Substitutions in an antibody Fv against a Nocardiopsis DUF4253 protein

The target is a DUF4253 domain-containing protein from an unclassified Nocardiopsis.

Target sequence: MNTEEAVERLEEHITNTVAVLPETLELEPVGPVIKGASCDDPTDGGSQDRVMAARSYWLTGLPVEDNEANAELLHQYWTDHGYVMVHDDRPDDMYIAVRNEEDAFSLALRSNIDGKLSISASSPCFWPEGTPPA

Starting Fv, with heavy (H:) and light (L:) chains each numbered sequentially: VH: EVKLEESGGGLVQPGGSMKLSCAASGFKRLDPVNDWVRQSPEKGLEWVAEIYDFIGIIAIHYAESVKGRFTVSRDDSKSSVYLQMNSLRAEDTGIYYCSGDALEYWGQGTLVTVSA VL: QVVLTQSPGIMSASPGEKVTITCSASSSSDYIYWFQQKPGTSPKLWIYSTHILMSGVPARFRGSGSGTSYSLTISRMEAEDAATYYCQQWDDYTYTFGGGTKLEIK

Structure prediction before any mutation:
Amino acid sequence: MNTEEAVERLEEHITNTVAVLPETLELEPVGPVIKGASCDDPTDGGSQDRVMAARSYWLTGLPVEDNEANAELLHQYWTDHGYVMVHDDRPDDMYIAVRNEEDAFSLALRSNIDGKLSISASSPCFWPEGTPPA
Amino acid sequence: EVKLEESGGGLVQPGGSMKLSCAASGFKRLDPVNDWVRQSPEKGLEWVAEIYDFIGIIAIHYAESVKGRFTVSRDDSKSSVYLQMNSLRAEDTGIYYCSGDALEYWGQGTLVTVSA
Amino acid sequence: QVVLTQSPGIMSASPGEKVTITCSASSSSDYIYWFQQKPGTSPKLWIYSTHILMSGVPARFRGSGSGTSYSLTISRMEAEDAATYYCQQWDDYTYTFGGGTKLEIK
């Protein structure tokens, strides 16, 4: 998997995930797509020369009072589509983090300090060209 | 009620070192993305560094002007972000802000003065 | 790398006057962000994704533009709008700010 493919998969994971939310939903970027950033994954013992890709969006167009119901929709989608729960800190904290078993991409739903929901996706560490350099 | 608060600034000689801290209060969890931005009358606003930490996957970026001299880090158990500054130069003088949520939240800043 | 050039550097406007601040990028950008800063305070994100106002920003503000040319417009100047405005974009995984436009009330 190269950088372009990693970004495409991020957006696919996000798009498929948020499709279960109400039609009033609008996705607004939280900063740029992260790509080419130096990556360290303590679980795989791999090289520090690898990179990662990540993308976050605000979930706007959703009333704050609906946050728990919308979080449950995402939880159910992830449970049904091959994601395992890494964290589910509800009701104490609006934070759900999952990892896809097939491709090791991770996603999280969280609320900021004002109750505004965001969704984030991150790739595992990978080589920018898809394979270790020669 | 929720704040980012920078500390650790002050006067330092060229070639010296200094560590800045940014404490988040009222947060249960730091944002995945935190940045340091500095401001001076001569250069205006200048981005310095970013740390992204997502479920243990860490990515770090630096402005070219500070690369190799500055190190950004996080401690989630203390809800804090740090900036270690080494080999300081006069052009590093300014007010240093920490931010979260891709520059949406800003602290009040801490002044760093690099002068002989 | 990318340079954001704001114009004018300083301007004054009377209450009720229309104000336009421009931001030119040396290379094309998908999005521009605008920050407002008043003396003694930190910058505040004011307009994101070129045209979307942050919560609490008065409707008299408008962001527009594309490619290398962007603007922030105030339809009717009010005294509280006196501040310095900065544009900002991402450039090769880095953040770049304009030099600022100081807006004063007459």

All structures and effects described here come from computation, and none has been measured in an experiment.

Round 1 makes H:p.Phe54Leu + H:p.Ile58Ser, and the design is predicted to bind better. H:Leu54 keeps much of the ring's footprint, including target residues Leu107, Ala108 and Ser120, and adds a hydrogen bond from its backbone to target Tyr95. H:Ser58 preserves the backbone pairing with target Asp40, while nearby H:Ile60 gains a similar pairing with target Ser38. Smaller side chains may let this loop, CDR-H2, settle more closely, though neither substitution is tested alone. Both enter the working design.

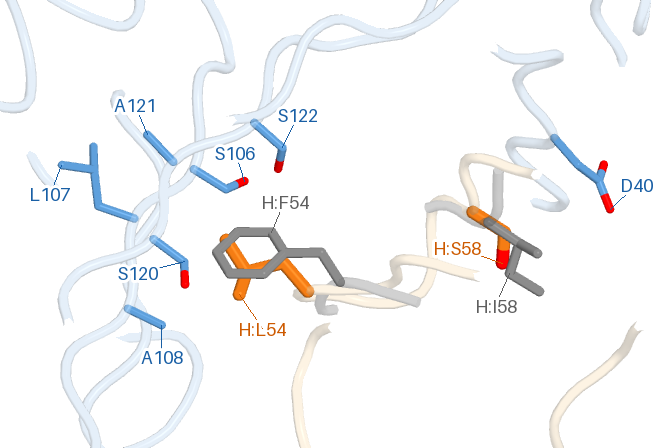
H:p.Phe54Leu + H:p.Ile58Ser near target Asp40, Leu107 and Ser120, with old side chains gray, new ones orange and target residues blue. Throughout, dashed lines are the polar contacts of just the one model drawn; a bond that most other predictions lack is treated as absent in the text.

In round 2, H:p.Asp31Pro + H:p.Ala102Phe improves predicted binding. Proline gives up a salt bridge to target Arg110, but phenylalanine extends alanine's contact with target Val30 to Ser56. L:Tyr31 also picks up target Glu28. The added packing plausibly outweighs the lost charge pair, and both substitutions are carried forward.

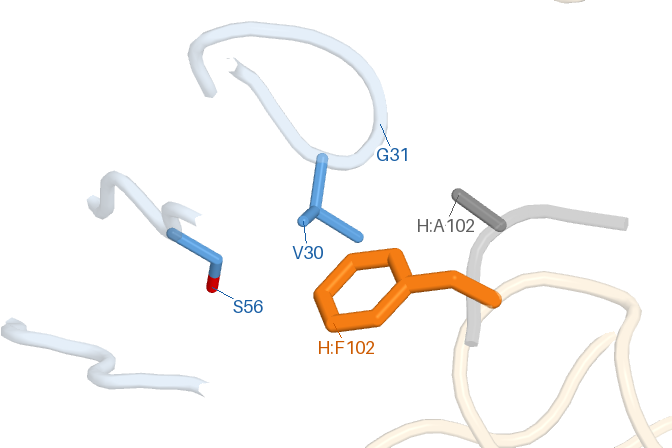
H:p.Ala102Phe beside target Val30, Gly31 and Ser56.

Round 3 tries H:p.Ser58Asn + H:p.Ala59Ser, which is predicted to bind worse. The backbone hydrogen bond to target Asp40 disappears, and the more polar H:Ser59 no longer rests against target Met52 as alanine does. The whole pose shifts, so these losses could be either cause or consequence. The working design stays as it is.

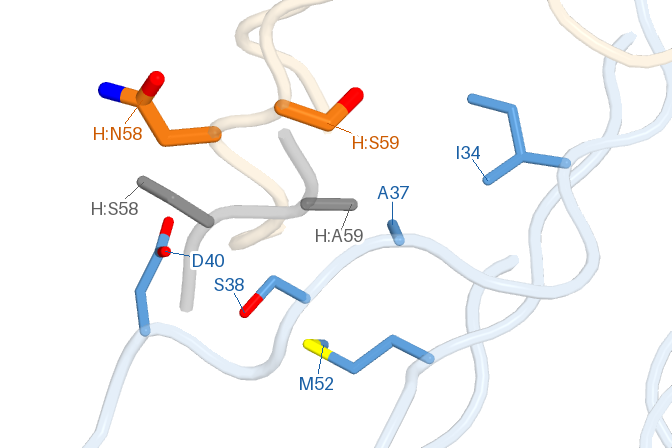
H:p.Ser58Asn + H:p.Ala59Ser with target Ile34, Ala37, Asp40 and Met52.

With H:p.Gly56Ser + L:p.Ser49Pro + L:p.Tyr93Lys in round 4, predicted binding is greatly reduced. L:Pro49 gains packing against target Glu28, but L:Lys93 loses tyrosine's contact with target Gly36. H:Ser56 finds no stable partner, and its neighbours H:Leu54, H:Ile55 and H:Ile57 lose interactions with target Tyr95, Arg99 and Asp41, respectively. Glycine may permit a loop shape that serine disfavors, although the three effects cannot be separated. None is kept.

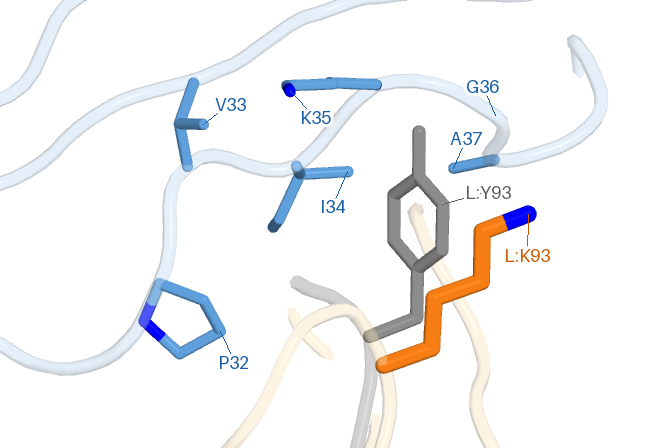
L:p.Tyr93Lys alongside the target stretch from Pro32 to Ala37.

Round 5 introduces H:p.Leu54Ile + H:p.Ile55Lys, and the result is predicted to bind much worse. H:Ile54 only grazes target Ser122, losing leucine's packing and its bond to target Tyr95. H:Lys55 keeps target Val86 but lets go of Arg99 and Ser106. Isoleucine's branch near the backbone may fit poorly at H:54, and lysine brings a positive charge toward an arginine. The pair is dropped.

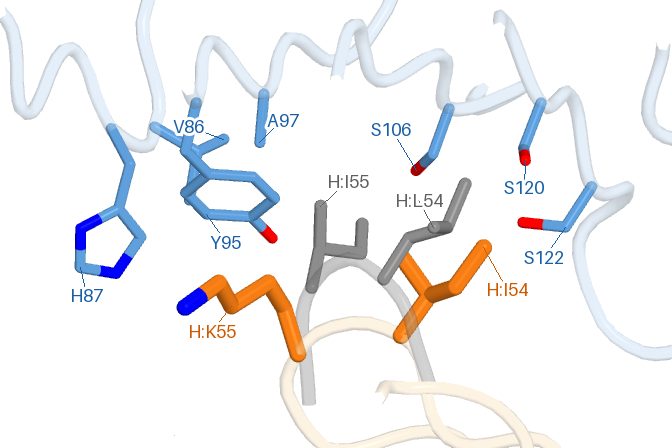
H:p.Leu54Ile + H:p.Ile55Lys among target Val86, Tyr95, Ser106 and Ser122.

In round 6, H:p.Ile57Lys + L:p.Tyr95Met sharply reduces predicted binding. H:Ile57 sits against target Asp41 and Met52, whereas lysine merely skims that region. Neither residue at L:95 holds a stable contact here, so the likelier cause is the loss of a compact hydrophobic side chain at H:57. Neither substitution is retained.

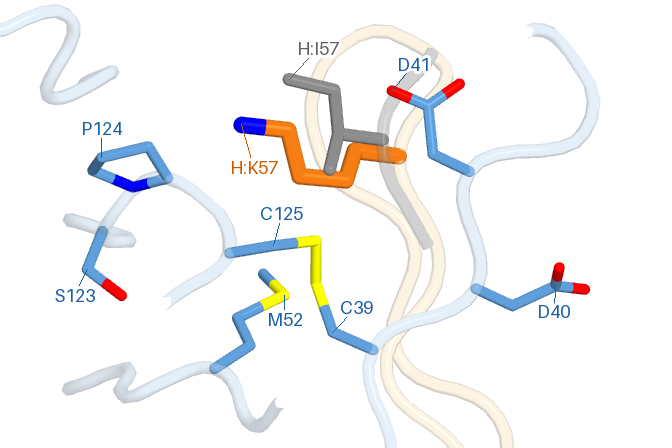
H:p.Ile57Lys near target Asp40, Asp41, Met52 and Cys125.

Round 7 pairs H:p.Ser58Asn + H:p.Glu104Ser, and predicted binding is reduced. This time asparagine keeps the backbone bond to target Asp40. The short H:Ser104, however, loses glutamate's hydrogen bond and packing with target Asn112, and H:Tyr105 comes away from target Ile113. That suggests the damage lies in CDR-H3, and the pair is set aside.

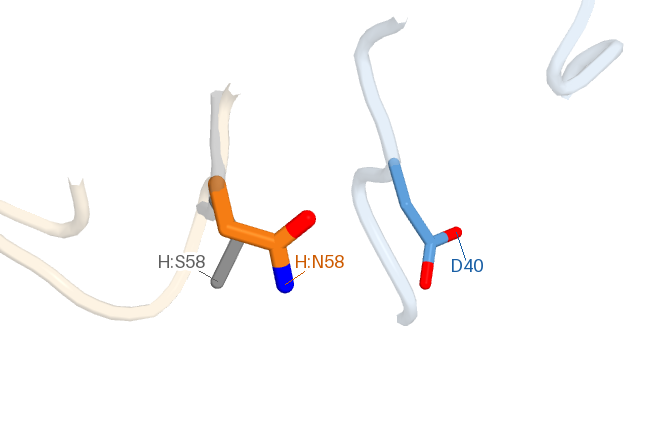
H:p.Ser58Asn next to target Asp40.

Round 8 brings H:p.Ile55Leu + L:p.Met54Val, leaving predicted binding essentially unchanged. H:Leu55 trades target Ser106 for Ala97 and bonds through its backbone to target Arg99, while H:Leu54 loses its bond to target Tyr95. Either residue at L:54 only brushes target Asp114. Gains and losses appear to cancel, and the working design stands.

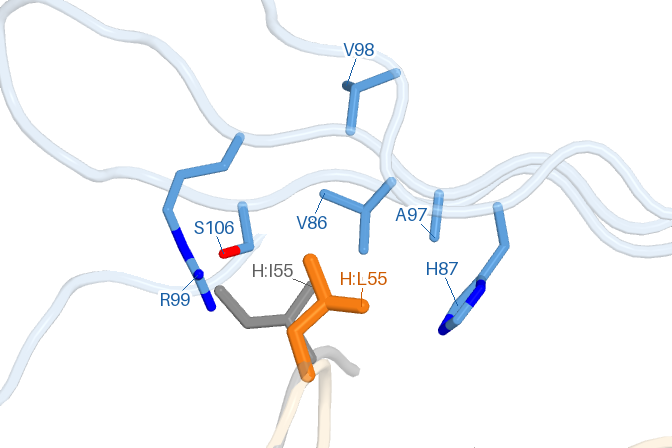
H:p.Ile55Leu with target Val86, Ala97, Arg99 and Ser106.

The round 9 variant, H:p.Asp101Gly + H:p.Glu104Ala, is predicted to bind worse. Glycine removes the salt bridge to target Arg110, and alanine removes the hydrogen bond to target Asn112. Extra packing in CDR-H2 apparently cannot replace these polar interactions, so both acidic residues stay.

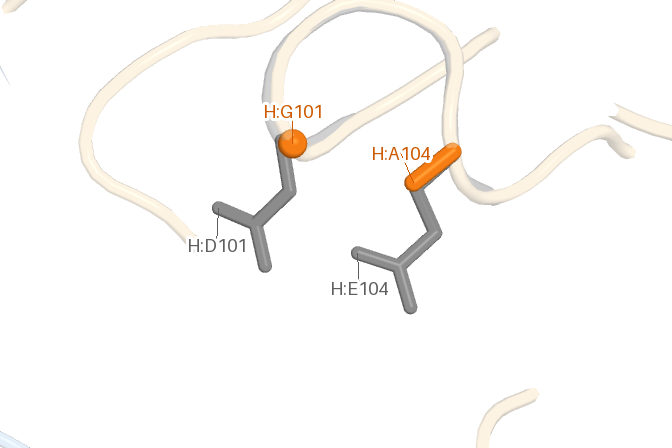
H:p.Asp101Gly + H:p.Glu104Ala, with the old binder laid onto the new pose and no target residue close enough to draw.

Round 10 tests H:p.Pro32His + H:p.Ile57Ser, and predicted binding falls steeply. Histidine lies against target Arg110 just as proline does, but serine loses isoleucine's packing with target Asp41 and Met52. As in round 6, a polar residue at H:57 accompanies a large loss. Histidine may contribute too, since nearby H:Lys28 and H:Arg29 change partners. Both substitutions are discarded.

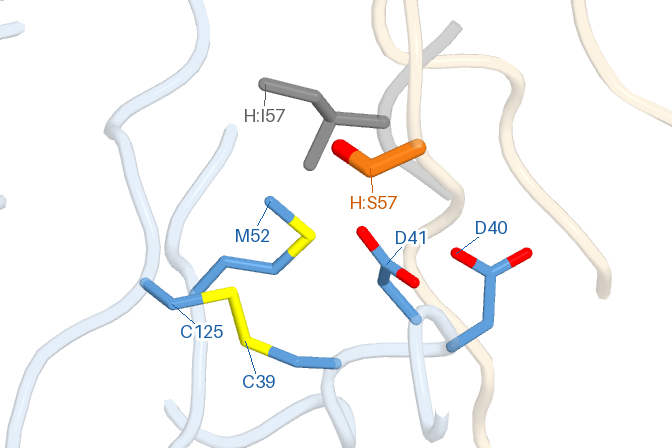
H:p.Ile57Ser beside target Asp40, Asp41 and Met52.

Round 11 makes H:p.Val33Tyr, which is predicted to bind better. Valine has no lasting contact with the target, whereas tyrosine both touches and hydrogen bonds to target Ser56. H:Phe102 meanwhile exchanges target Ser56 for Pro32. Here the gain belongs to a single substitution, probably because the long side chain spans a gap and offers a hydroxyl to a polar partner. H:Tyr33 joins the working design.

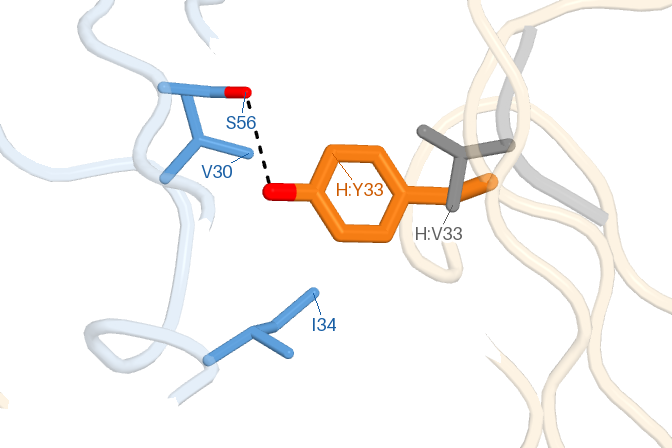
H:p.Val33Tyr with target Val30, Ile34 and Ser56.

In round 12, L:p.Tyr33Leu leaves predicted binding about the same. This light-chain tyrosine makes only glancing contact around target Pro29 and Trp58, so little seems to be at stake when leucine fails to reach them. The substitution is not adopted.

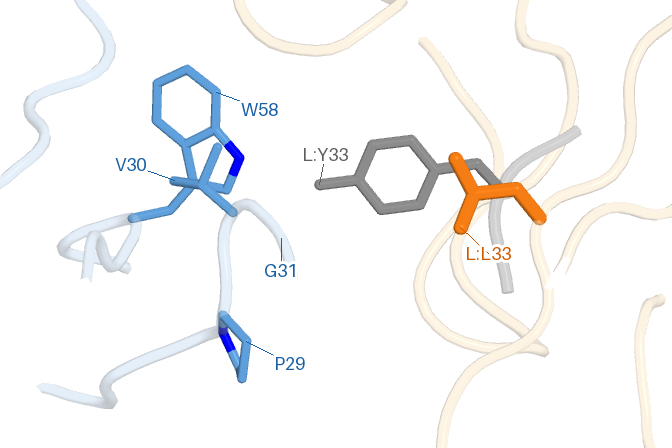
L:p.Tyr33Leu near target Pro29, Val30, Gly31 and Trp58.

Round 13 combines H:p.Tyr33Ile + L:p.Ser49Thr + L:p.Asp91Ala, and predicted binding is reduced. L:Thr49 gains packing with target Trp58, and L:91 remains marginal. H:Ile33, like the earlier valine, has no stable contact, so the bond to target Ser56 is gone. This fits a need for tyrosine's reach and hydroxyl, and the working design is left alone.

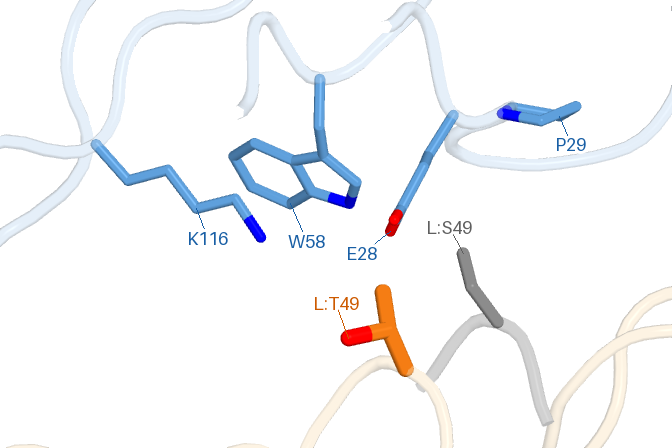
L:p.Ser49Thr among target Glu28, Pro29, Trp58 and Lys116.

After L:p.Tyr31Phe + L:p.Ser55Gly + L:p.Asp91Ser in round 14, predicted binding is roughly unchanged. Phenylalanine keeps the contact with target Pro29, suggesting that this hydroxyl is dispensable. L:Gly55 loosens the contact with target Asp114, and L:Ser91 loses a faint one with target Pro32. None is carried forward.

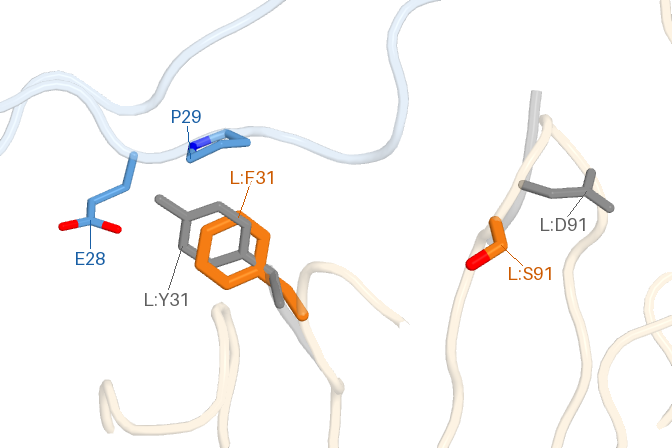
L:p.Tyr31Phe + L:p.Asp91Ser with target Glu28 and Pro29.

Round 15 applies H:p.Leu54Ile + H:p.Ser58Gly, giving a design predicted to bind worse. H:Ile54 keeps target Leu107 and Ala108 and gains Ser106, but loses Ser120 and Ala121. Glycine maintains the backbone bond to target Asp40, though it may make the loop floppier. Either altered shape or added flexibility could be responsible, and the pair is rejected.

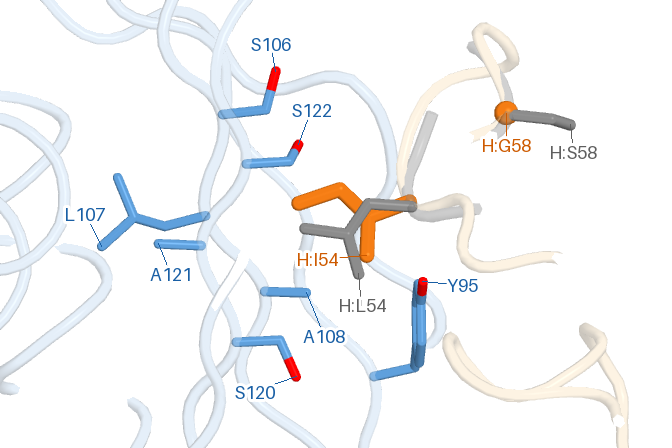
H:p.Leu54Ile + H:p.Ser58Gly near target Ser106, Leu107, Ala108 and Ser120.

Round 16 makes H:p.Pro32Leu + H:p.Tyr52Phe + H:p.Ile55Leu, and predicted binding is improved. H:Leu32 leaves target Arg110 and lightly touches Tyr95, Ala108 and Ser120. H:Phe52 keeps the hydrophobic patch of target Ile34, Met52 and Ala54 and adds Ser122. H:Leu55 again reaches target Ala97 and bonds to Arg99. Since that leucine is part of a neutral pair in round 8, the gain may come from the other substitutions or from the combination. All three are kept.

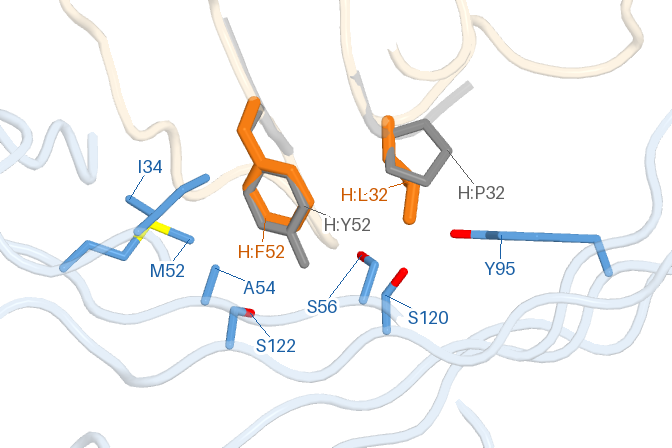
H:p.Pro32Leu + H:p.Tyr52Phe with target Ile34, Met52, Tyr95 and Ser122.

The round 16 design is the best overall. It collects the substitutions of rounds 1, 2, 11 and 16, has a confidently modelled interface, and is predicted to bind far better than the start.

Final sequence: VH: EVKLEESGGGLVQPGGSMKLSCAASGFKRLPLYNDWVRQSPEKGLEWVAEIFDLLGISAIHYAESVKGRFTVSRDDSKSSVYLQMNSLRAEDTGIYYCSGDFLEYWGQGTLVTVSA VL: QVVLTQSPGIMSASPGEKVTITCSASSSSDYIYWFQQKPGTSPKLWIYSTHILMSGVPARFRGSGSGTSYSLTISRMEAEDAATYYCQQWDDYTYTFGGGTKLEIK

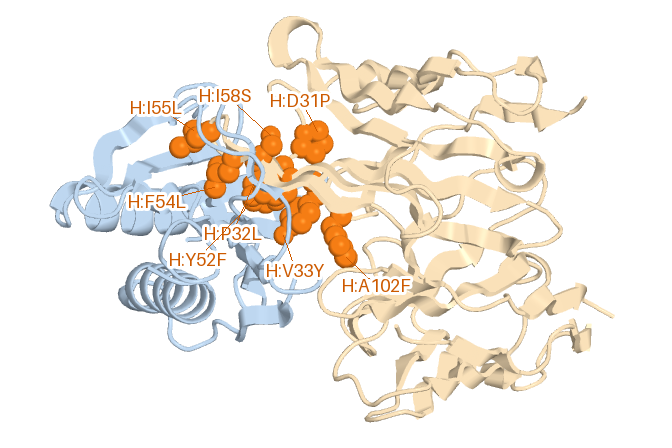
The whole final complex, with the target pale blue, the binder pale orange and side chains that differ from the start as orange spheres.

Against this target, the predictions favor a hydrophobic CDR-H2: an aromatic ring at H:52 over target Ile34 and Met52, leucine at H:54 against target Leu107 and Ala108, leucine or isoleucine at H:55 by target Val86, and isoleucine at H:57 on target Asp41 and Met52. Beside them, H:Ser58 and H:Ile60 pair their backbones with target Asp40 and Ser38.

Around that core, they favor tyrosine at H:33 to reach target Ser56 and phenylalanine at H:102 to cover target Val30 through Pro32. Charged residues fit where they have a partner, as H:Arg29 does in target Asp89, H:Asp101 in target Arg110 and H:Glu104 in target Asn112. The light chain lays L:Trp90 and L:Tyr93 along the target's Gly31 to Gly36 loop, and tolerates the substitutions tried at L:31, L:33, L:54 and L:55.

The changes to avoid, all inferred from combined substitutions, are polar or charged residues at H:57, isoleucine at H:54, lysine at H:55 or L:93, replacing H:Gly56 or H:Ser58, and trimming H:Tyr33 or the acidic side chains of CDR-H3.